The starting design was a 120-residue nanobody directed at a transketolase C-terminal domain-containing protein from Bacillota, possibly a single domain of that protein.

Target sequence: FDPKADWQLFGEEQAPVVLVTYGRICSEVISAMELLQQQGISAAVIKLGRILPLPQQAVQAALKAQDVFFVEEGIKNGGIGQLFGQALLEQDYKGRYRIAAVDNRFIEQATVARATTLAGLDANGIADSCLRWLG

Starting nanobody: QVQLQESGGGLVQPGGSLRLSCAASGLTGPPAISSWYRQAPGKERELVATTRAADGSTQYADSVKGRFTISRDNAKNTVSLQMNSLKPEDTAVYYCNLLAEDGYDYAFYWGQGTQVTVSS

Predicted starting complex, target first:
């Protein structure tokens, strides 16, 4: 583990399901990956350590996935998930892509942990969303 | 449920023009990114043109730059591709792709494709 890395992969190499994230919710996303693995789903997490500019190797790593699920705290329109999606499209990504983002109206006057749970972005909420997306 | 429908394909002579249209239903807001892709027989799908809602910017594949124009109508949730000075090399199935929201989340949505054939 290198906390200064531009990006990092957790879980199976070339997993068909890839979750992409950055920032403080990364621990919830990694836990969500583990929940998916307990359900028999081969999944990995790409953690972005630098987002401007996006690490191109992280985009390349996600291109092999059949499903990419971006999880972030922030505004849906104009967020980092939108930029990551643009980078995938520019590299002719052919899989499915979904961005889950927290609307800041739901976090008001709550602790970070409680706000994350209320928005459905704790580990269980993220895993449930992925399972519904996957079918 | 988000659904995309392409139209405007067909058979045209070299040097001719076509206008493709992609109509979307089921969106809860304007697409963040609207793109056209094409796939010729035996080739990989390639990006043709893209436009971004955030700043209105456009990008084109080098092979179509100056001949094709992407445009969008946010009120009707349509994206169009004006194709001028068509060449046999432009023969392909053209696909619409949107990065768009269906409520809380953004996702990629694809159309079924429309055939463009440029032949003398």
């Amino acid at each position: 583990f290198d906390p200064k890395a531009d990006w990092q992969l957790f879980g199976e190499e070339q997993a068909p399901v890839v979750l992409v994230t950055y920032g403080r919710i990364c621990s919830e996303v990694i836990s969500a990956m583990e929940l998916l693995q307990q359900q028999g789903i081969s999944a990995a997490v790409i953690k972005l350590g630098r987002i401007l500019p996006l690490p191109q190797q992280a985009v390349q790593a996600a291109l092999k996935a059949q499903d990419v699920f971006f999880v972030e705290e922030g505004i849906k329109n104009g967020g980092i998930g939108q930029l990551f999606g643009q980078a995938l499209l520019e590299q002719d990504y052919k899989g499915r892509y979904r961005i889950a983002a927290v609307d800041n109206r739901f976090i008001e006057q709550a602790t970070v942990a409680r706000a994350t749970t209320l928005a459905g972005l704790d580990a269980n909420g993220i895993a449930d969303s992925c399972l519904r997306w996957l079918g | 449920q988000v659904q995309l429908q392409e139209s405007g394909g067909g058979l045209v002579q070299p040097g001719g023009s076509l206008r493709l249209s992609c109509a979307a239903s089921g969106l809860t807001g304007p697409p963040a990114i609207s793109s056209w892709y094409r796939q010729a027989p035996g080739k990989e799908r390639e990006l043709v043109a893209t436009t971004r809602a955030a700043d209105g910017s456009t990008q084109y594949a080098d092979s179509v730059k100056g001949r094709f124009t992407i445009s969008r109508d946010n009120a009707k949730n349509t994206v169009s591709l004006q194709m001028n000075s068509l060449k046999p090399e432009d023969t392909a199935v053209y696909y619409c792709n949107l990065l768009a929201e269906d409520g809380y989340d953004y996702a990629f949505y694809w159309g079924q494709g429309t055939q463009v054939t440029v032949s003398s």

Numbering runs sequentially along each chain and follows no antibody scheme. All structures were computed, and each outcome reflects how a model rated the interface, with nothing measured.

The nanobody's CDR3 lay along a target strand, where its Tyr106 and Phe108 formed backbone hydrogen bonds with the target's Ile99 and Tyr97, and its Asp105 formed a salt bridge with the target's Arg98. CDR1, CDR2 and the framework met a target helix bearing Gln82, Gln86 and Leu89. Each design was built on and compared with the best so far, called the template.

## Design 1: position 52

Replacing Arg52 with Lys in CDR2 was predicted to be neutral. Arginine had rested against the target's Gln86, and lysine kept that contact while adding a hydrogen bond. The two long, positive side chains appeared interchangeable here, and the starting design remained the template.

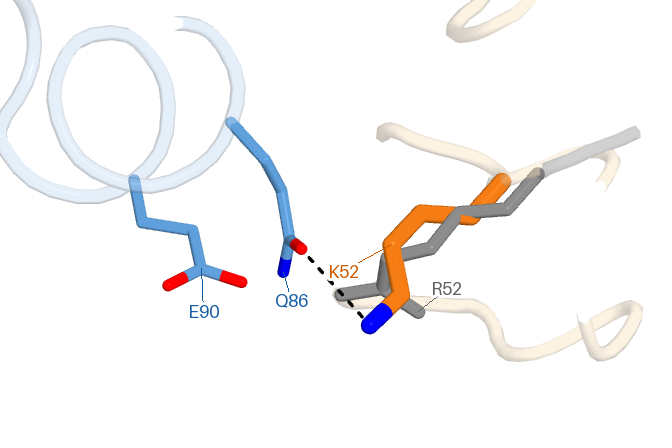
Arg52 to Lys beside the target's Gln86 and Glu90, with the old side chain gray, the new one orange and target residues blue. The close-ups each come from a single predicted structure, whose polar contacts are dashed; the text goes by what most predictions agree on, which may be fewer bonds.

## Design 2: positions 54 and 108

With Ala54 to Ser in CDR2 and Phe108 to Leu in CDR3, predicted binding was reduced. Ala54 had no steady target contact, whereas the Phe108 ring lay against the target's Gly85, Leu89, Tyr93 and Tyr97. The smaller leucine may have filled that patch poorly, but the variant could not be placed reliably, and neither replacement was tested alone.

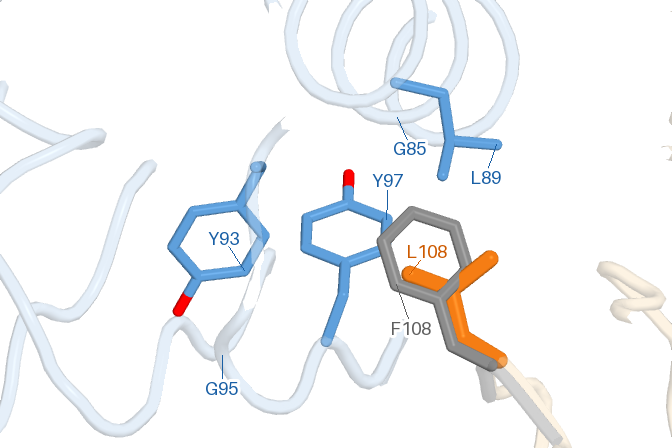
Phe108 to Leu among the target's Gly85, Leu89, Tyr93 and Tyr97.

## Design 3: positions 52 and 105

Arg52 to His together with Asp105 to Glu underperformed in silico. Both original residues touched the target, Arg52 at Gln86 and Asp105 at Arg98 and Ile99. Glutamate preserves charge but reaches farther, while histidine is shorter than arginine and mostly uncharged. The modelled pose was too uncertain to show which difference mattered.

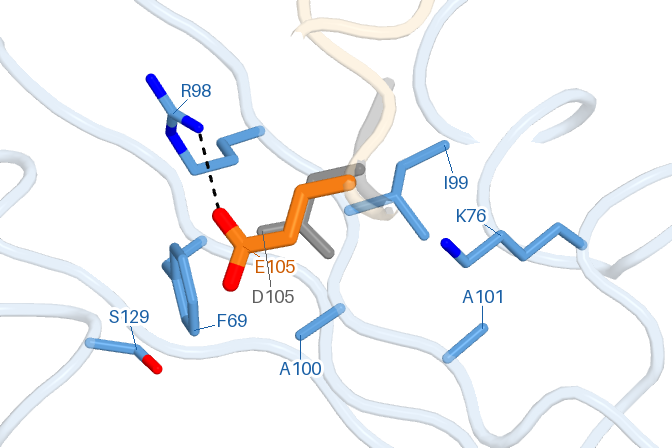
Asp105 to Glu near the target's Arg98, Ile99 and Ala100.

## Design 4: positions 52 and 108

Combining Arg52 to Glu with Phe108 to Leu was computed to be strongly unfavorable, and gave no dependable pose. The loss exceeded that of design 2, which shared Leu108. An acid at 52, near the target's Glu90, may therefore have added charge repulsion to the cost of losing the ring. The starting design was still the template.

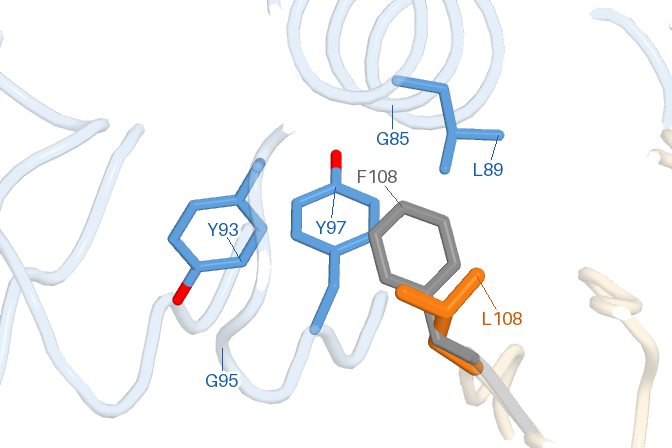
Phe108 to Leu, laid onto the earlier pose, with the target's Gly85, Leu89, Tyr93 and Tyr97.

## Design 5: positions 50 and 101

Thr50 to Tyr in CDR2, paired with Glu101 to Arg in CDR3, improved predicted binding. Threonine had made no lasting contact, but tyrosine reached the target helix, lying against Gln86 and Glu90 and hydrogen bonding to both. Glu101 had only grazed the target's Lys76, and Arg101 found no steady partner. Tyrosine's reach and polar tip were thus the likelier source of the gain. This design became the template.

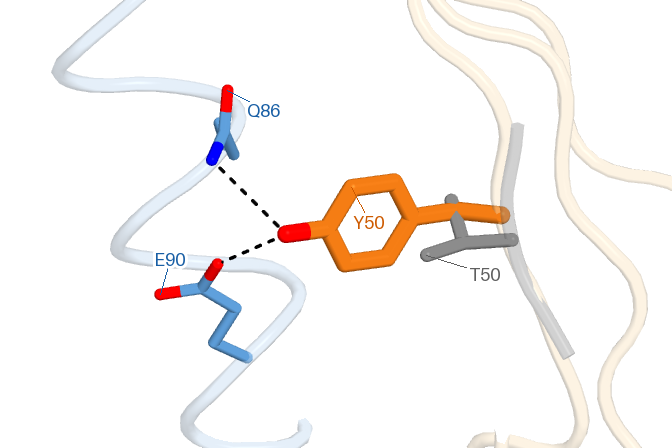
Thr50 to Tyr with the target's Gln86 and Glu90.

## Design 6: positions 50 and 105

Returning Tyr50 to Thr while changing Asp105 to Lys was predicted to be highly deleterious. The pair removed the tyrosine's bonds to the helix and put a positive charge where aspartate had paired with the target's Arg98. Either could have contributed, and no trustworthy pose emerged. The template was retained.

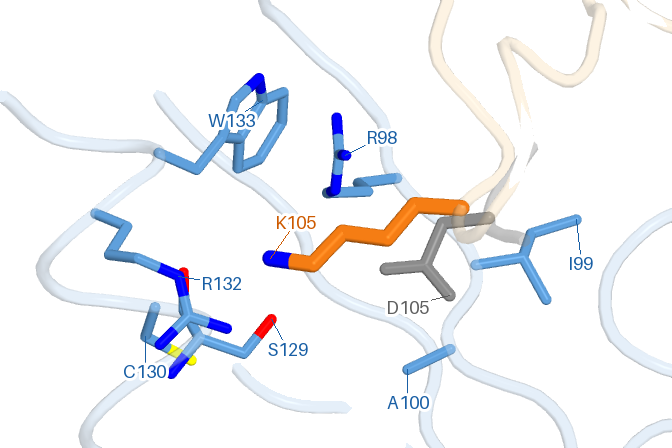
Asp105 to Lys, laid onto the earlier pose, near the target's Arg98, Ile99 and Ala100.

## Design 7: positions 106 and 108

A design carrying Tyr106 to Phe and Phe108 to Leu underperformed badly in silico, and its placement was uncertain. These CDR3 residues had paired with the target strand at Ile99 and Tyr97. Their backbone bonding groups remained, so the lost hydroxyl at 106, the lost ring at 108, or both presumably weakened the fit. Neither replacement was kept.

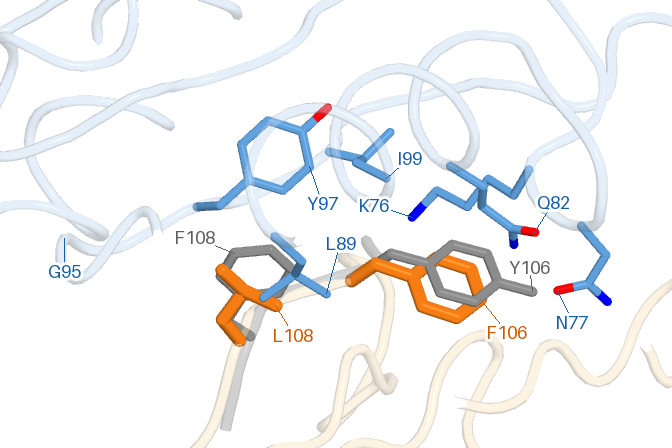
Tyr106 to Phe and Phe108 to Leu with the target's Gln82, Leu89, Tyr97 and Ile99.

## Design 8: positions 52 and 106

Arg52 to Pro with Tyr106 to Glu was computed to be favorable. Glu106 kept tyrosine's backbone bond and contact with the target's Ile99, and also reached Gln82, whose amide can donate a hydrogen bond to a carboxylate. Pro52 only brushed the target's Gln86, giving up the hydrogen bond that arginine had made in the template. Elsewhere, the binder's Arg101 settled against the target's Lys76, while Tyr104 and Asp105 lost some contacts. The new link to Gln82 plausibly helped, although proline may also have stiffened CDR2. Both replacements entered the template.

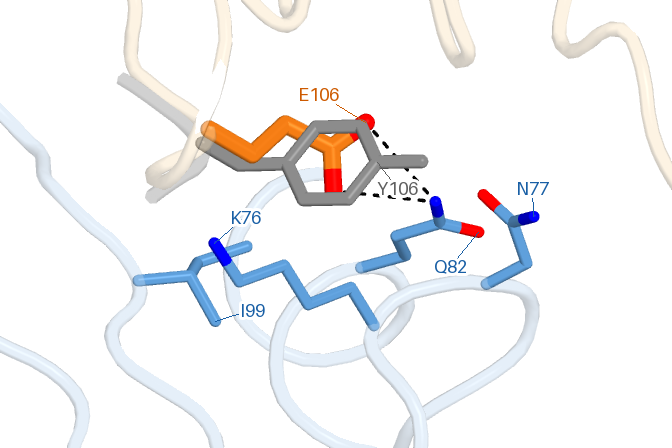
Tyr106 to Glu with the target's Gln82 and Ile99.

## Design 9: positions 103 and 108

Predicted binding was greatly reduced by Gly103 to Ser and Phe108 to Glu in CDR3. Gly103 had scarcely met the target's Lys76, though serine could restrict the loop's shape. The more evident liability was a charge on the largely nonpolar patch that Phe108 had covered. Without a reliable pose this remained an inference, and the template stood.

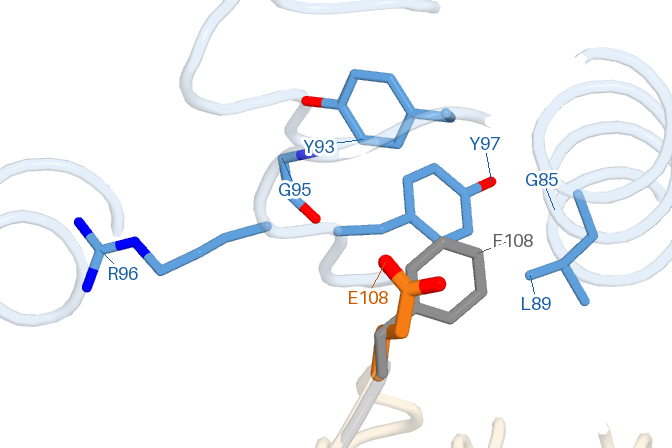
Phe108 to Glu, laid onto the earlier pose, among the target's Gly85, Leu89, Tyr93 and Tyr97.

## Design 10: positions 102 and 105

The CDR3 replacements Asp102 to Glu and Asp105 to Gln outperformed the template in silico. Neither new residue held a steady target contact, and the salt bridge to the target's Arg98 disappeared, so it was evidently dispensable here. The target's Leu89 gained the binder's Leu47 and Tyr50 as neighbors while losing Ile33. The local contacts did not explain the gain. This design became the template.

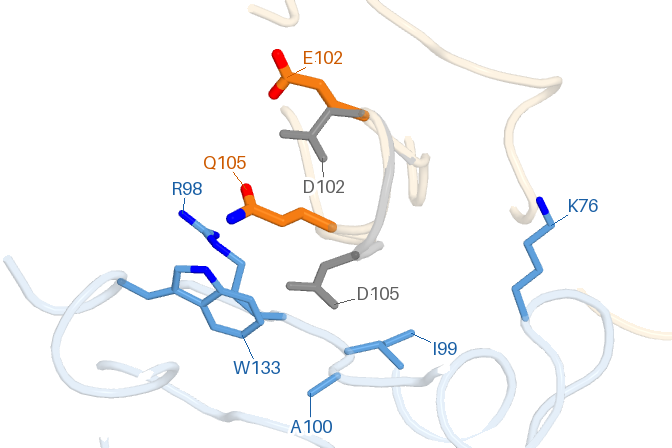
Asp102 to Glu and Asp105 to Gln with the target's Lys76, Arg98 and Ile99.

## Design 11: position 97

Asn97 to Met, at the base of CDR3, was predicted to be beneficial. The short, polar asparagine had hardly reached the target's Leu89, whereas methionine lay against it. A flexible nonpolar chain suits a leucine partner, and since this was the only replacement, better hydrophobic packing was the natural explanation. Met97 was carried forward.

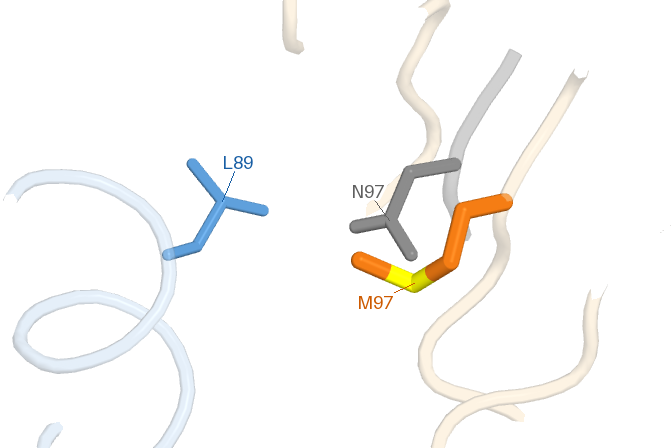
Asn97 to Met beside the target's Leu89.

## Design 12: positions 35 and 53

Ser35 to Pro in CDR1 and Ala53 to Asp in CDR2 together proved strongly unfavorable in the computation, leaving the pose unresolved. Ser35 had lightly touched the target's Leu89, while Ala53 sat against Gln82 and bonded to Gln86 through its backbone. Proline may have distorted the nanobody's strand, or aspartate may have crowded the helix. Both were discarded.

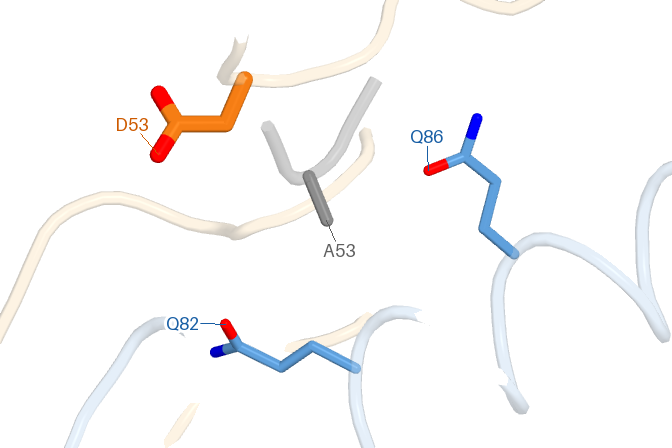
Ala53 to Asp with the target's Gln82 and Gln86.

## Design 13: position 106

Shortening Glu106 to Asp reduced predicted binding. Aspartate preserved the hydrogen bonds to the target's Gln82 and Ile99 but no longer nestled against Gln82, and the binder's Ala53 lost its contact there too. With charge unchanged, glutamate's extra methylene appeared to matter for the fit, and the template kept it.

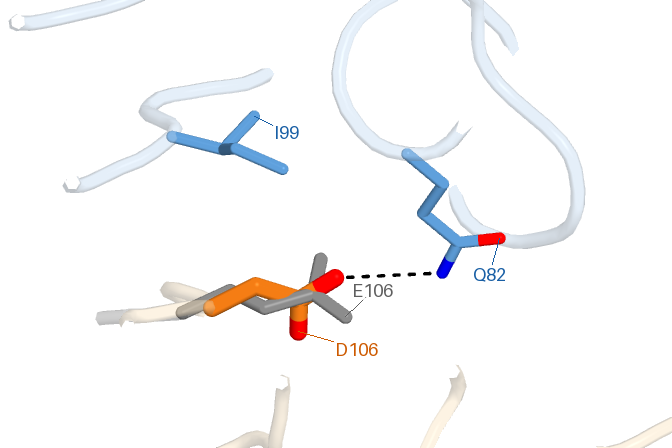
Glu106 to Asp with the target's Gln82 and Ile99.

## Design 14: positions 97 and 106

Reverting Met97 to Asn alongside Glu106 to Met was predicted to be markedly deleterious. Asn97 again made only glancing contact with the target's Leu89. Met106 held on to Ile99 but lost Gln82, and the binder's Ala53 came away from the helix. New hydrogen bonds from the binder's Tyr37 and Gln105 did not compensate. Exchanging polar and nonpolar character apparently suited neither site, and the template was kept.

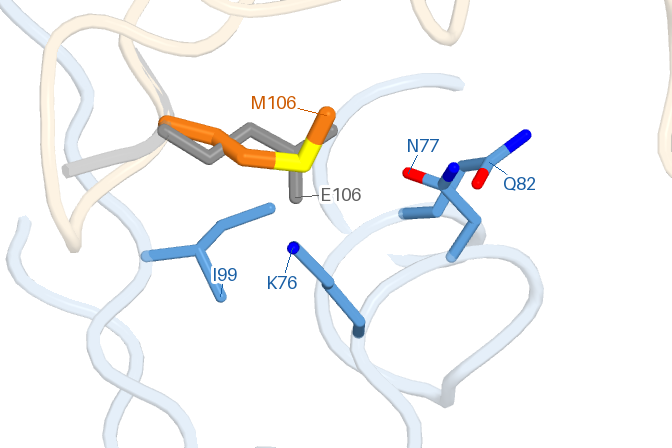
Glu106 to Met near the target's Gln82 and Ile99.

## Design 15: positions 99 and 104

With Leu99 to Tyr and Tyr104 to Phe in CDR3, the nanobody underperformed by a wide margin in silico. Its Leu99 had fitted among the target's Gln82, Tyr97 and Ile99, whereas Tyr104 only skimmed Ile99. Crowding by a ring at 99 seemed the likelier cause, although no credible pose supported this. The template was unchanged.

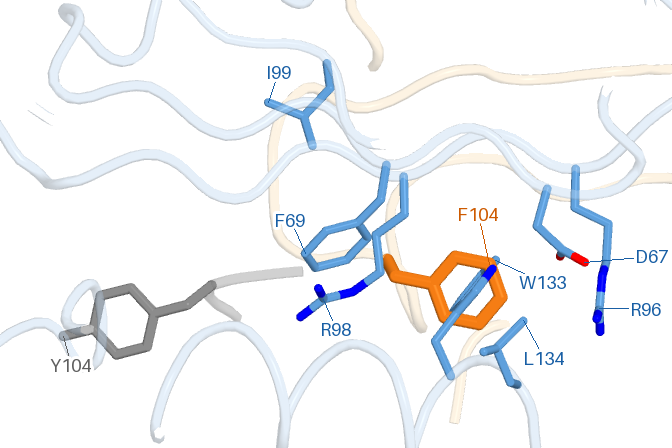
Tyr104 to Phe, laid onto the earlier pose, near the target's Arg98, Ile99 and Trp133.

## What the target favored

Design 11 was the best overall, with a confidently modelled interface and predicted binding far better than at the start. It carried Tyr50, Pro52, Met97, Arg101, Glu102, Gln105 and Glu106.

Final nanobody: QVQLQESGGGLVQPGGSLRLSCAASGLTGPPAISSWYRQAPGKERELVAYTPAADGSTQYADSVKGRFTISRDNAKNTVSLQMNSLKPEDTAVYYCMLLAREGYQEAFYWGQGTQVTVSS

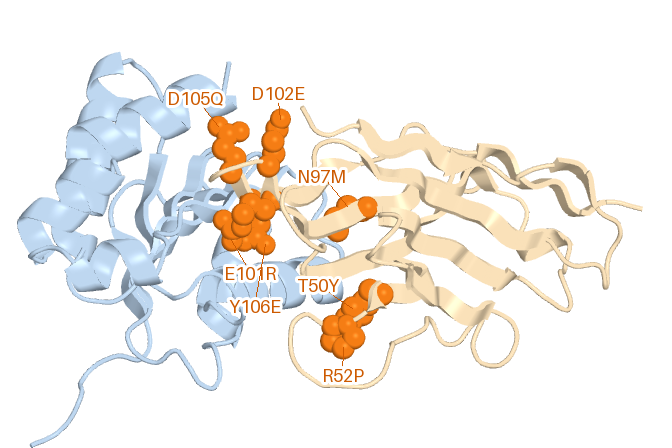
The final complex, with the target pale blue, the binder pale orange and side chains that differ from the start as orange spheres.

The predictions favored a binder that paired with the target strand through the backbone at 106 and 108 while covering the adjacent helix. The clearest side-chain preferences were nonpolar methionine at 97, against the target's Leu89, and glutamate over aspartate at 106, long enough to both bond with and lie against the target's Gln82. Evidence from paired replacements also favored tyrosine at 50 for the target's Gln86, Leu89 and Glu90, an aromatic ring at 108 over its Gly85 and Tyr97, leucine at 99 and a small residue at 53.

Neither a positive charge at 52 nor a salt bridge from 105 was required. The predictions argued against shortening the side chain at 106 and, less certainly, against leucine or glutamate at 108, methionine at 106, lysine at 105, a ring at 99, proline at 35 and acids at 52 or 53.